Mutations in an antibody Fv modelled against a Spirosoma PIN domain-containing protein

Target sequence: MNIFLDTSSLFKLYFQENGSTELEQLFESQSIEQIYLSGLATIEFRSIVWRKVRMNEITAQNATLLLDAFDNDCSVYTLVLTDDSLLKLSRQLLDKYGQRGLRSLDAIQLASAISIKHDVQLFKTADDLLNTFFIVESLPVSIG

Starting Fv, with each chain numbered sequentially: VH: QVQLQQPGAELVKPGASVKLSCKASGYSFTFYPIHWVKQRPGHGLEWIGEIRPEKDKANYNEKIQKKATLTADKSSSTAFMQLSSLTSEDSAVYYCARTLLSSVINVWGAGTTVTVSS VL: DILLTQSPAILSVSPGERVSFSCRASQSVDFFVHWYQQRTNGSPRLLIKYVNTQHSGIPSRFSGSGSGTDFTLSINSVESEDIANYYCQQNFSPERTFGSGTKLEIK

Predicted structure:
């Protein structure tokens, strides 16, 4: 099967937190053929890591090692291109869901997920609000 | 079930080479680097390196003399370690093990006992 | 490179006793420390990952603690099946290193 991970779920592969064990079990129980990420994920991953440094959850040296681990893994991910048509879709999604709390970075994540809807069987996020928008857009968020 | 299958034993002469296999089953080979670990009798565990199947790219322990060449064959879901110029100090159990991407090693093979006899 | 020193080399205890295994890193490894059990003639088995998280299927009597440079594996009440070597391992650096190991014996 093919899976989409937003950055909040992706990060759980690199940092032990709530939900990390469940995601690891998913990869052990399923035959995953492709992992799709938004092209924004390479920026968002770095933003999350440096925020944890500012919050004193990790050191700057540990941050560098987490970033290197992600960079070393990047060849196995399939990045969704963030082009003008994706940005146009993101704008439309903000007009549709902005009153319900959709913000610009999550709009790009949602647009990325929608653009590959027919290629992916499972869409994962740790953000409850974004997960709601996955469901509303008929993106499968669970197996079976 | 997730398995890493290794041959039980290899007997080789000093100066020769040997190619050890690690056949993966029960999972998608691409996302799981294969690590190789040496254990001499009465000694601890020594990380030799990893092979990333997607790139066919190996990373080695730079602190030890390079005797190993790591490769992977995606079509057979098999990782290989070739050990060259063997001496009695290379007599050990060699384990293959896997990680999900850059995470923790969570599955181990049963090991191959390499005996270098004069 | 990061050296992991385990002490003592051998622990000798009676069944039912609490035991603790020590692992010290030569520099901070934050939470990137894992513990493995290796029984005689067996391959290593993951017990504890990321300092204090039990791997799936590991008995609750195993626990881990520590931070930075000092880490501890504990067995609350030792059972005869726990006779093994115990290794800490770090993946803070790209070169994964194992500790020197501690052998658990039953008196």
């Amino acid at each position: 099967m093919n899976i989409f991970l937003d950055t909040s779920s992706l990060f759980k592969l690199y940092f032990q937190e709530n939900g990390s064990t469940e995601l690891e079990q998913l990869f052990e129980s399923q035959s995953i053929e492709q992992i799709y990420l938004s092209g924004l994920a390479t920026i968002e991953f770095r933003s999350i890591v440096w925020r944890k440094v500012r919050m004193n959850e990790i050191t700057a040296q540990n941050a560098t090692l987490l970033l290197d681990a992600f960079d070393n893994d990047c060849s196995v991910y399939t990045l969704v291109l963030t082009d003008d048509s994706l940005l146009k879709l993101s704008r439309q999604l903000l007009d549709k869901y902005g009153q319900r709390g959709l913000r610009s970075l999550d709009a790009i994540q949602l647009a990325s997920a929608i653009s590959i809807k027919h290629d992916v069987q499972l869409f994962k996020t740790a953000d409850d609000l974004l997960n709601t928008f996955f469901i509303v857009e008929s993106l499968p968020v669970s197996i079976g | 079930q997730v398995q890493l299958q290794q041959p039980g034993a290899e007997l080789v002469k000093p100066g020769a080479s040997v190619k050890l296999s690690c056949k993966a089953s029960g999972y998608s080979f691409t996302f799981y680097p294969i690590h190789w670990v040496k254990q001499r009798p009465g000694h601890g565990l020594e990380w030799i390196g990893e092979i990333r199947p997607e790139k066919d790219k190996a990373n080695y322990n730079e602190k030890i003399q390079k005797k190993a060449t790591l490769t992977a064959d995606k079509s057979s879901s098999t990782a290989f370690m070739q050990l060259s110029s063997l001496t009695s100090e290379d007599s050990a159990v060699y384990y293959c093990a896997r990680t999900l991407l850059s995470s923790v090693i969570n599955v181990w093979g049963a090991g191959t006992t390499v005996t270098v006899s004069s | 490179d990061i050296l992991l020193t385990q002490s003592p080399a051998i622990l000798s205890v009676s069944p039912g006793e609490r035991v603790s295994f020590s692992c010290r890193a030569s520099q901070s490894v934050d939470f990137f420390v894992h513990w493995y059990q290796q029984r005689t003639n067996g391959s290593p088995r993951l017990l504890i990952k990321y300092v204090n998280t039990q791997h799936s299927g590991i008995p609750s009597r195993f626990s881990g603690s520590g931070s930075g440079t000092d880490f501890t594996l504990s067995i609350n009440s030792v059972e005869s099946e726990d006779i093994a070597n115990y290794y800490c391992q770090q993946n803070f650096s790209p070169e994964r290193t194992f500790g020197s190991g501690t052998k658990l014996e039953i008196k």

The site was largely helical. The heavy chain covered target F27, I32, I35, V76 and Y77 and made polar contacts with E28 and D73, while the light chain met target F15, Q16, E24, N62 and L65. All structures were computed, and each outcome is a prediction about binding rather than a measurement.

Heavy E54F/L101T with light D30L was predicted to be severely damaging. Heavy E54 had rested on target V76, heavy L101 on D73 and Y77, and light D30 had hydrogen-bonded to N62. The mutant could not be placed reliably, so the cause remained unclear.

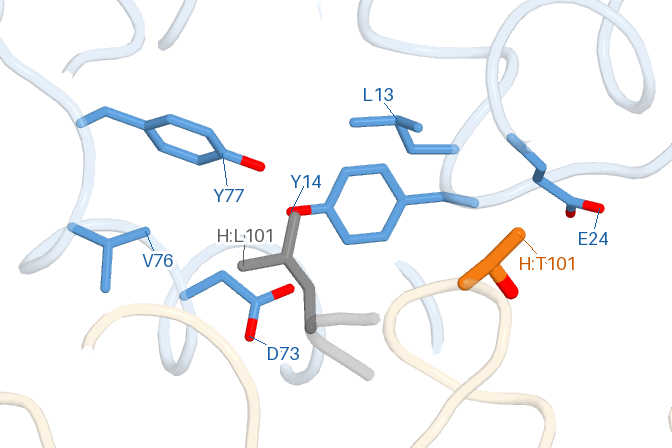
Heavy L101T overlaid on the earlier pose near target D73, V76 and Y77, with the old side chain gray, the new one orange and target residues blue. Dashes in these pictures mark polar contacts in a single prediction; some don't hold up in repeat predictions, and the text doesn't count them.

Heavy K55D, in CDR-H2, was predicted to weaken binding. Packing against target S75 became a hydrogen bond, while heavy R52 exchanged its salt bridge with D73 for hydrogen bonds to N72 and S75. Added negative charge may suit this acidic neighbourhood poorly.

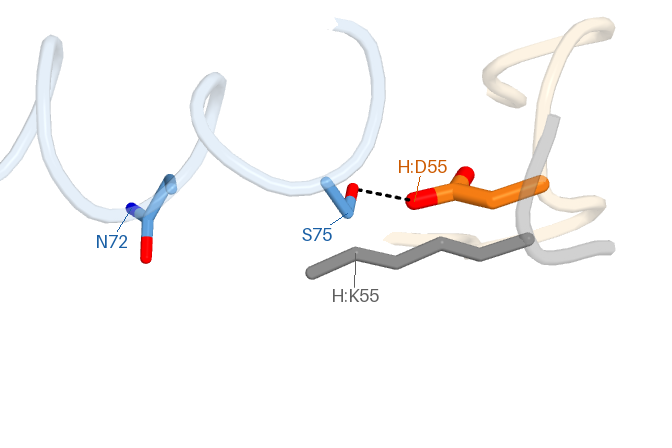
Heavy K55D with target N72 and S75.

With heavy L101A/S103Y and light F32E, the modelled interface deteriorated sharply and no dependable pose emerged. Heavy S103 and light F32 had only grazed target L13 and L66, respectively. Shortening heavy L101 plausibly removed useful packing on D73 and Y77, but its effect was not isolated.

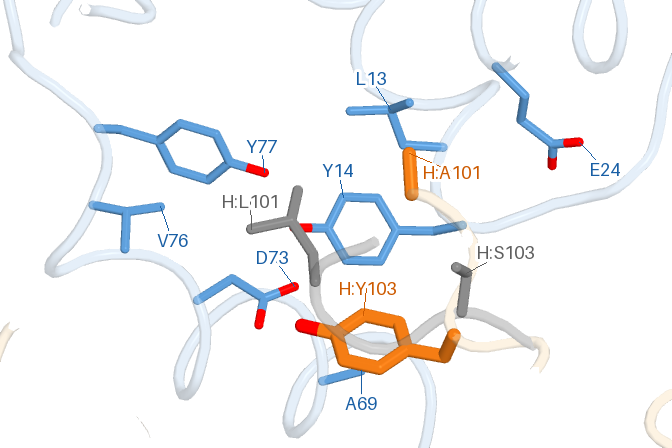
Heavy L101A/S103Y overlaid on the earlier pose near target L13, D73 and Y77.

Heavy S28T, in CDR-H1, was predicted to be tolerated, with essentially no change. Threonine retained the hydroxyl and the hydrogen bond to the backbone of target I32. The starting design remained the current lead.

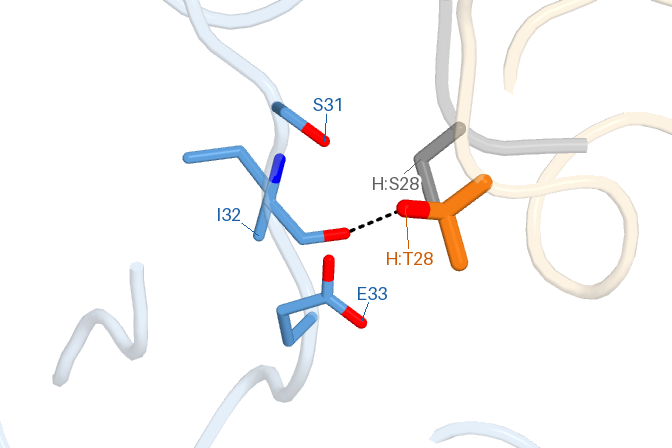
Heavy S28T with target S31, I32 and E33.

Heavy F31W with light F32Y/Y50I was predicted to be damaging. The tryptophan covered the same target residues as before, I32 through I35 and V76. Light Y32 packed on N62, and light I50 retained Q16. These contacts did not explain the decline.

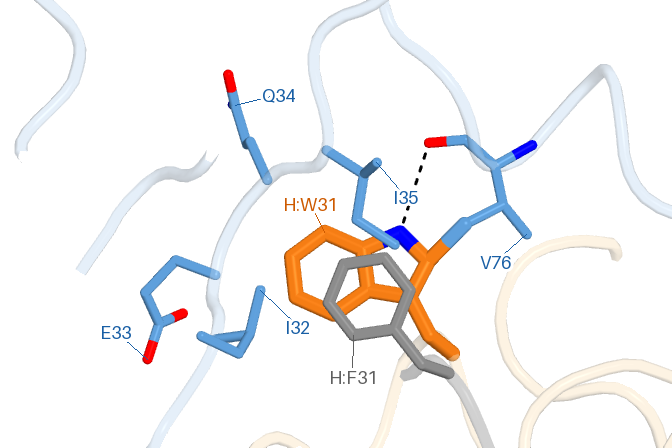
Heavy F31W with target I32 through I35 and V76.

The modelled interface improved with heavy S28T/F31L and light V29I, and this mutant became the current lead. Heavy T28 added packing on target E33, the smaller heavy L31 retained only I32 and I35, and heavy L101 reached V76. Light residue 29 made no stable contact in either form. Since S28T alone had been neutral, the gain probably involved the other mutations.

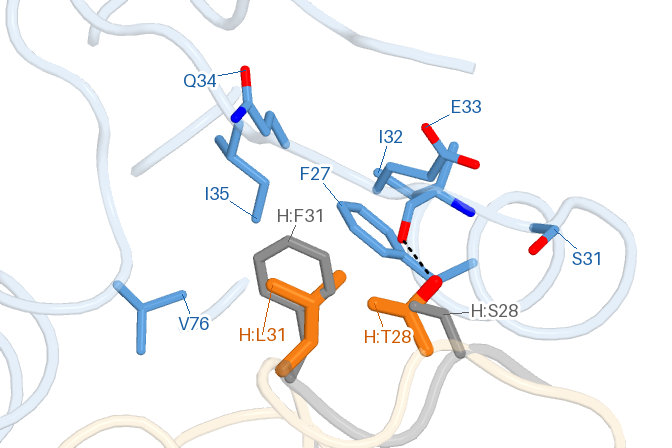
Heavy S28T/F31L with target I32, E33, I35 and V76.

Heavy L100F/S102N with light F32W was predicted to weaken binding. In CDR-H3, F100 extended from target F27 to L13 and I35, and light W32 packed on L66. Heavy N102, however, rested on A69 without serine's hydrogen bond to D73, a loss that may have outweighed the extra packing.

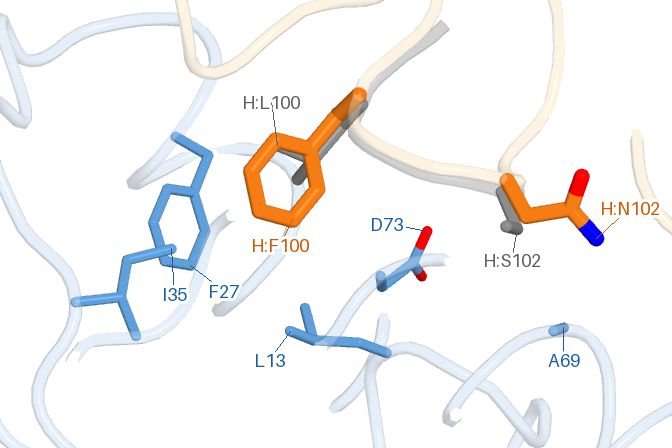
Heavy L100F/S102N with target L13, F27, I35, A69 and D73.

Heavy R52Q/E54V/K55N left predicted binding about the same and was not retained. Heavy Q52 replaced the salt bridge to target D73 with hydrogen bonds to N72 and S75, heavy V54 packed on S75 and V76, and heavy N55 hydrogen-bonded to S75. Neutral contacts could apparently substitute for the charged pair in this combination.

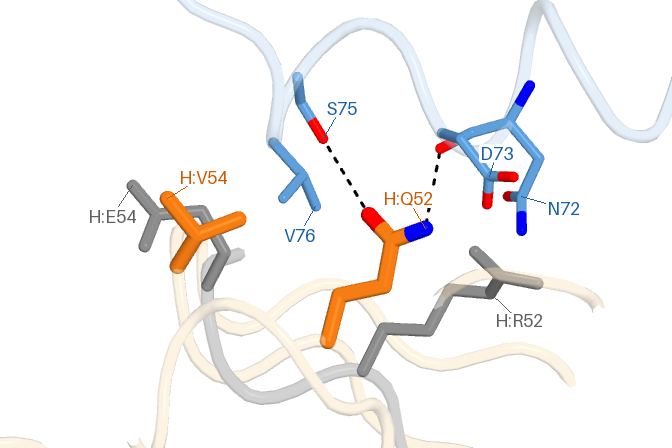
Heavy R52Q/E54V with target N72, D73, S75 and V76.

Heavy L101F with light D30N/F92T was predicted to be advantageous and became the current lead. Heavy F101 kept target V76 and Y77 and reached L13, F27 and I35, a hydrophobic cluster suited to an aromatic ring. Light N30 only brushed N62, light T92 retained L65 but not N62, and heavy Y32 lost its hydrogen bond to the F27 backbone. The ring was a plausible source of the gain, although it was not tested alone.

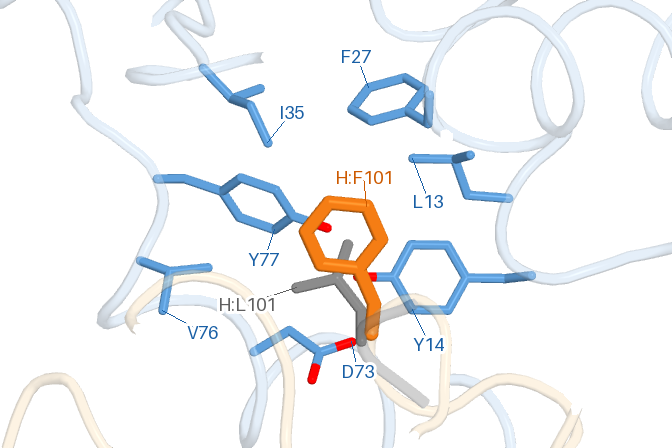
Heavy L101F with target L13, F27, I35, V76 and Y77.

Heavy L100G was predicted to weaken binding greatly. Packing on target E24 and F27 disappeared, as did a salt bridge from heavy R98 to E28 and a backbone hydrogen bond from heavy S102 to D73. These wider losses suggested that leucine also held CDR-H3 in position, which flexible glycine would do poorly.

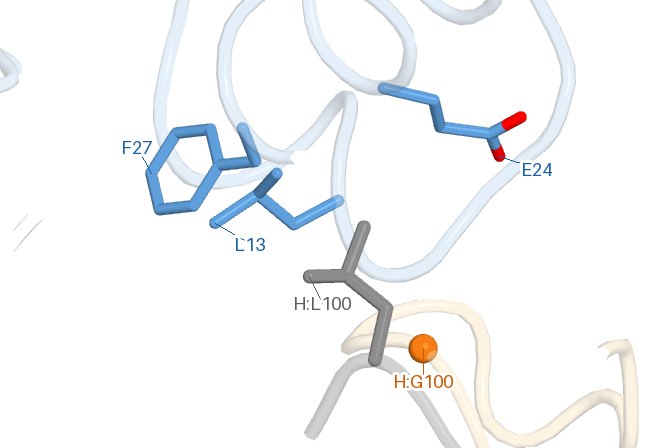
Heavy L100G with target L13, E24 and F27.

The modelled interface deteriorated with heavy L100A and light F32Q/T92D. Heavy A100 scarcely reached target E24, and both it and heavy F101 lost F27. Light Q32 gave up packing on N62, L65 and L66, while light D92 traded L65 for a hydrogen bond to N62. The new polar contacts apparently failed to compensate for lost hydrophobic burial.

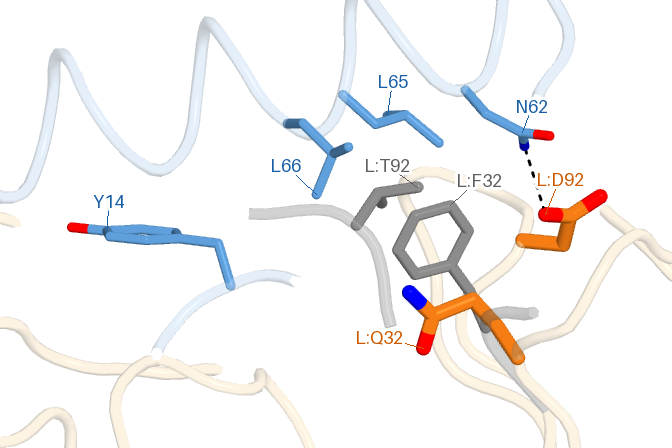
Light F32Q/T92D with target N62, L65 and L66.

Heavy L100W/F101Y with light S93K was predicted to be highly damaging, and its pose was uncertain. The heavy positions had packed around target F27, while light S93 had touched A69 and hydrogen-bonded to N72. Crowding or burial of the tyrosine hydroxyl were possible but unconfirmed explanations.

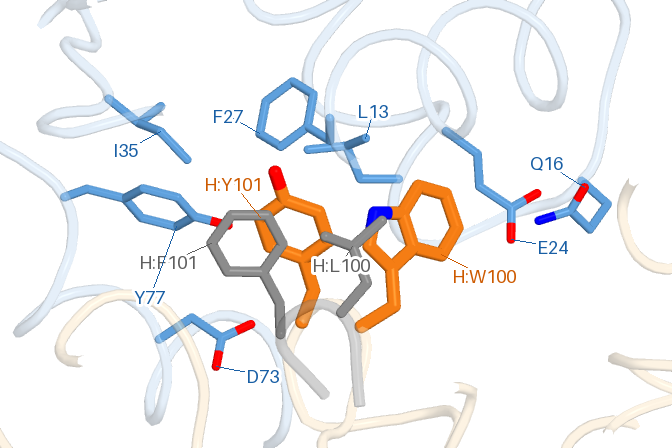
Heavy L100W/F101Y with target L13, E24, F27, I35 and Y77.

Light S93N, in CDR-L3, made little difference to predicted binding and was not carried forward. Asparagine kept the packing on target A69 but lost the hydrogen bond to N72, suggesting that this bond contributed little.

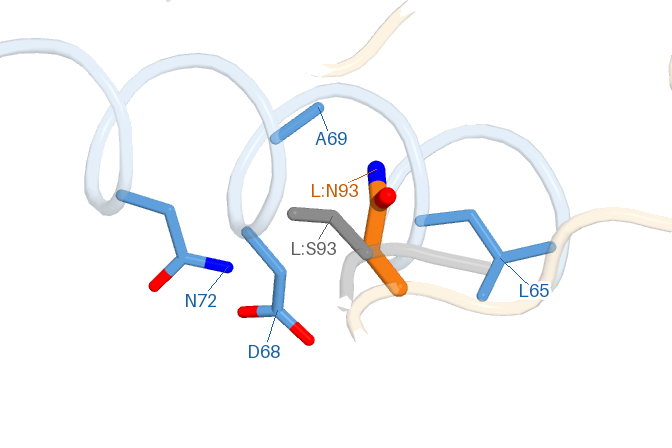
Light S93N with target A69 and N72.

Light T92I was predicted to strengthen binding and became the current lead. Threonine had packed only on target L65, whereas isoleucine also covered N62 and L66. Elsewhere, light S28 gained a backbone hydrogen bond to N62 and heavy Y32 packed on F27, although heavy S102 lost A69. Replacing a hydroxyl with hydrocarbon probably suited the paired leucines of this target helix.

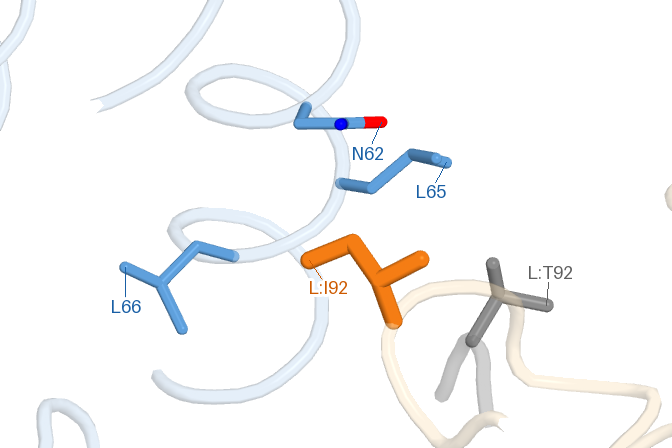
Light T92I with target N62, L65 and L66.

That mutant was the best overall, with a confidently modelled interface and far better predicted binding than the start. It carried heavy S28T/F31L/L101F and light V29I/D30N/F92I.

Final Fv: VH: QVQLQQPGAELVKPGASVKLSCKASGYTFTLYPIHWVKQRPGHGLEWIGEIRPEKDKANYNEKIQKKATLTADKSSSTAFMQLSSLTSEDSAVYYCARTLFSSVINVWGAGTTVTVSS VL: DILLTQSPAILSVSPGERVSFSCRASQSINFFVHWYQQRTNGSPRLLIKYVNTQHSGIPSRFSGSGSGTDFTLSINSVESEDIANYYCQQNISPERTFGSGTKLEIK

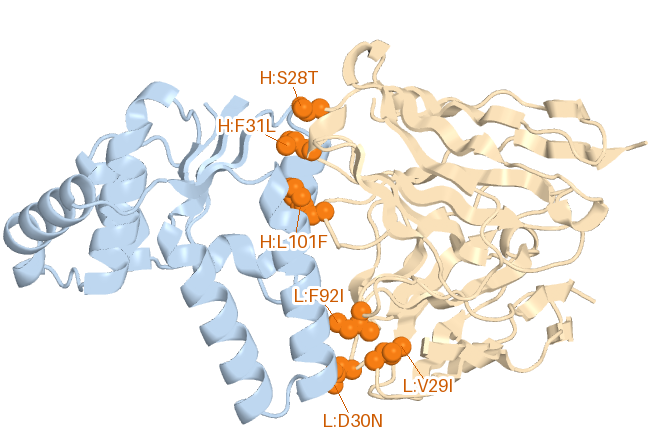
The final complex, with the target pale blue, the binder pale orange and side chains that differ from the start as orange spheres.

The predictions favored hydrophobic packing on two target patches. At the first, leucine at heavy 100 covered F27, phenylalanine at heavy 101 spanned L13, F27, I35, V76 and Y77, and leucine at heavy 31 sufficed for I32 and I35. At the second, isoleucine at light 92 and phenylalanine at light 32 covered the surface around L65 and L66. Polar partners completed the interface: heavy S102 and R52 for target D73, heavy R98 and N106 for E28, and light K49 for E24. The clearest evidence came from single mutations, which favored leucine over glycine at heavy 100, isoleucine over threonine at light 92, and lysine over aspartate at heavy 55. More tentatively, combined mutations argued against alanine or larger aromatics at heavy 100, small or hydroxyl-bearing residues at heavy 101, and polar replacements at light 32.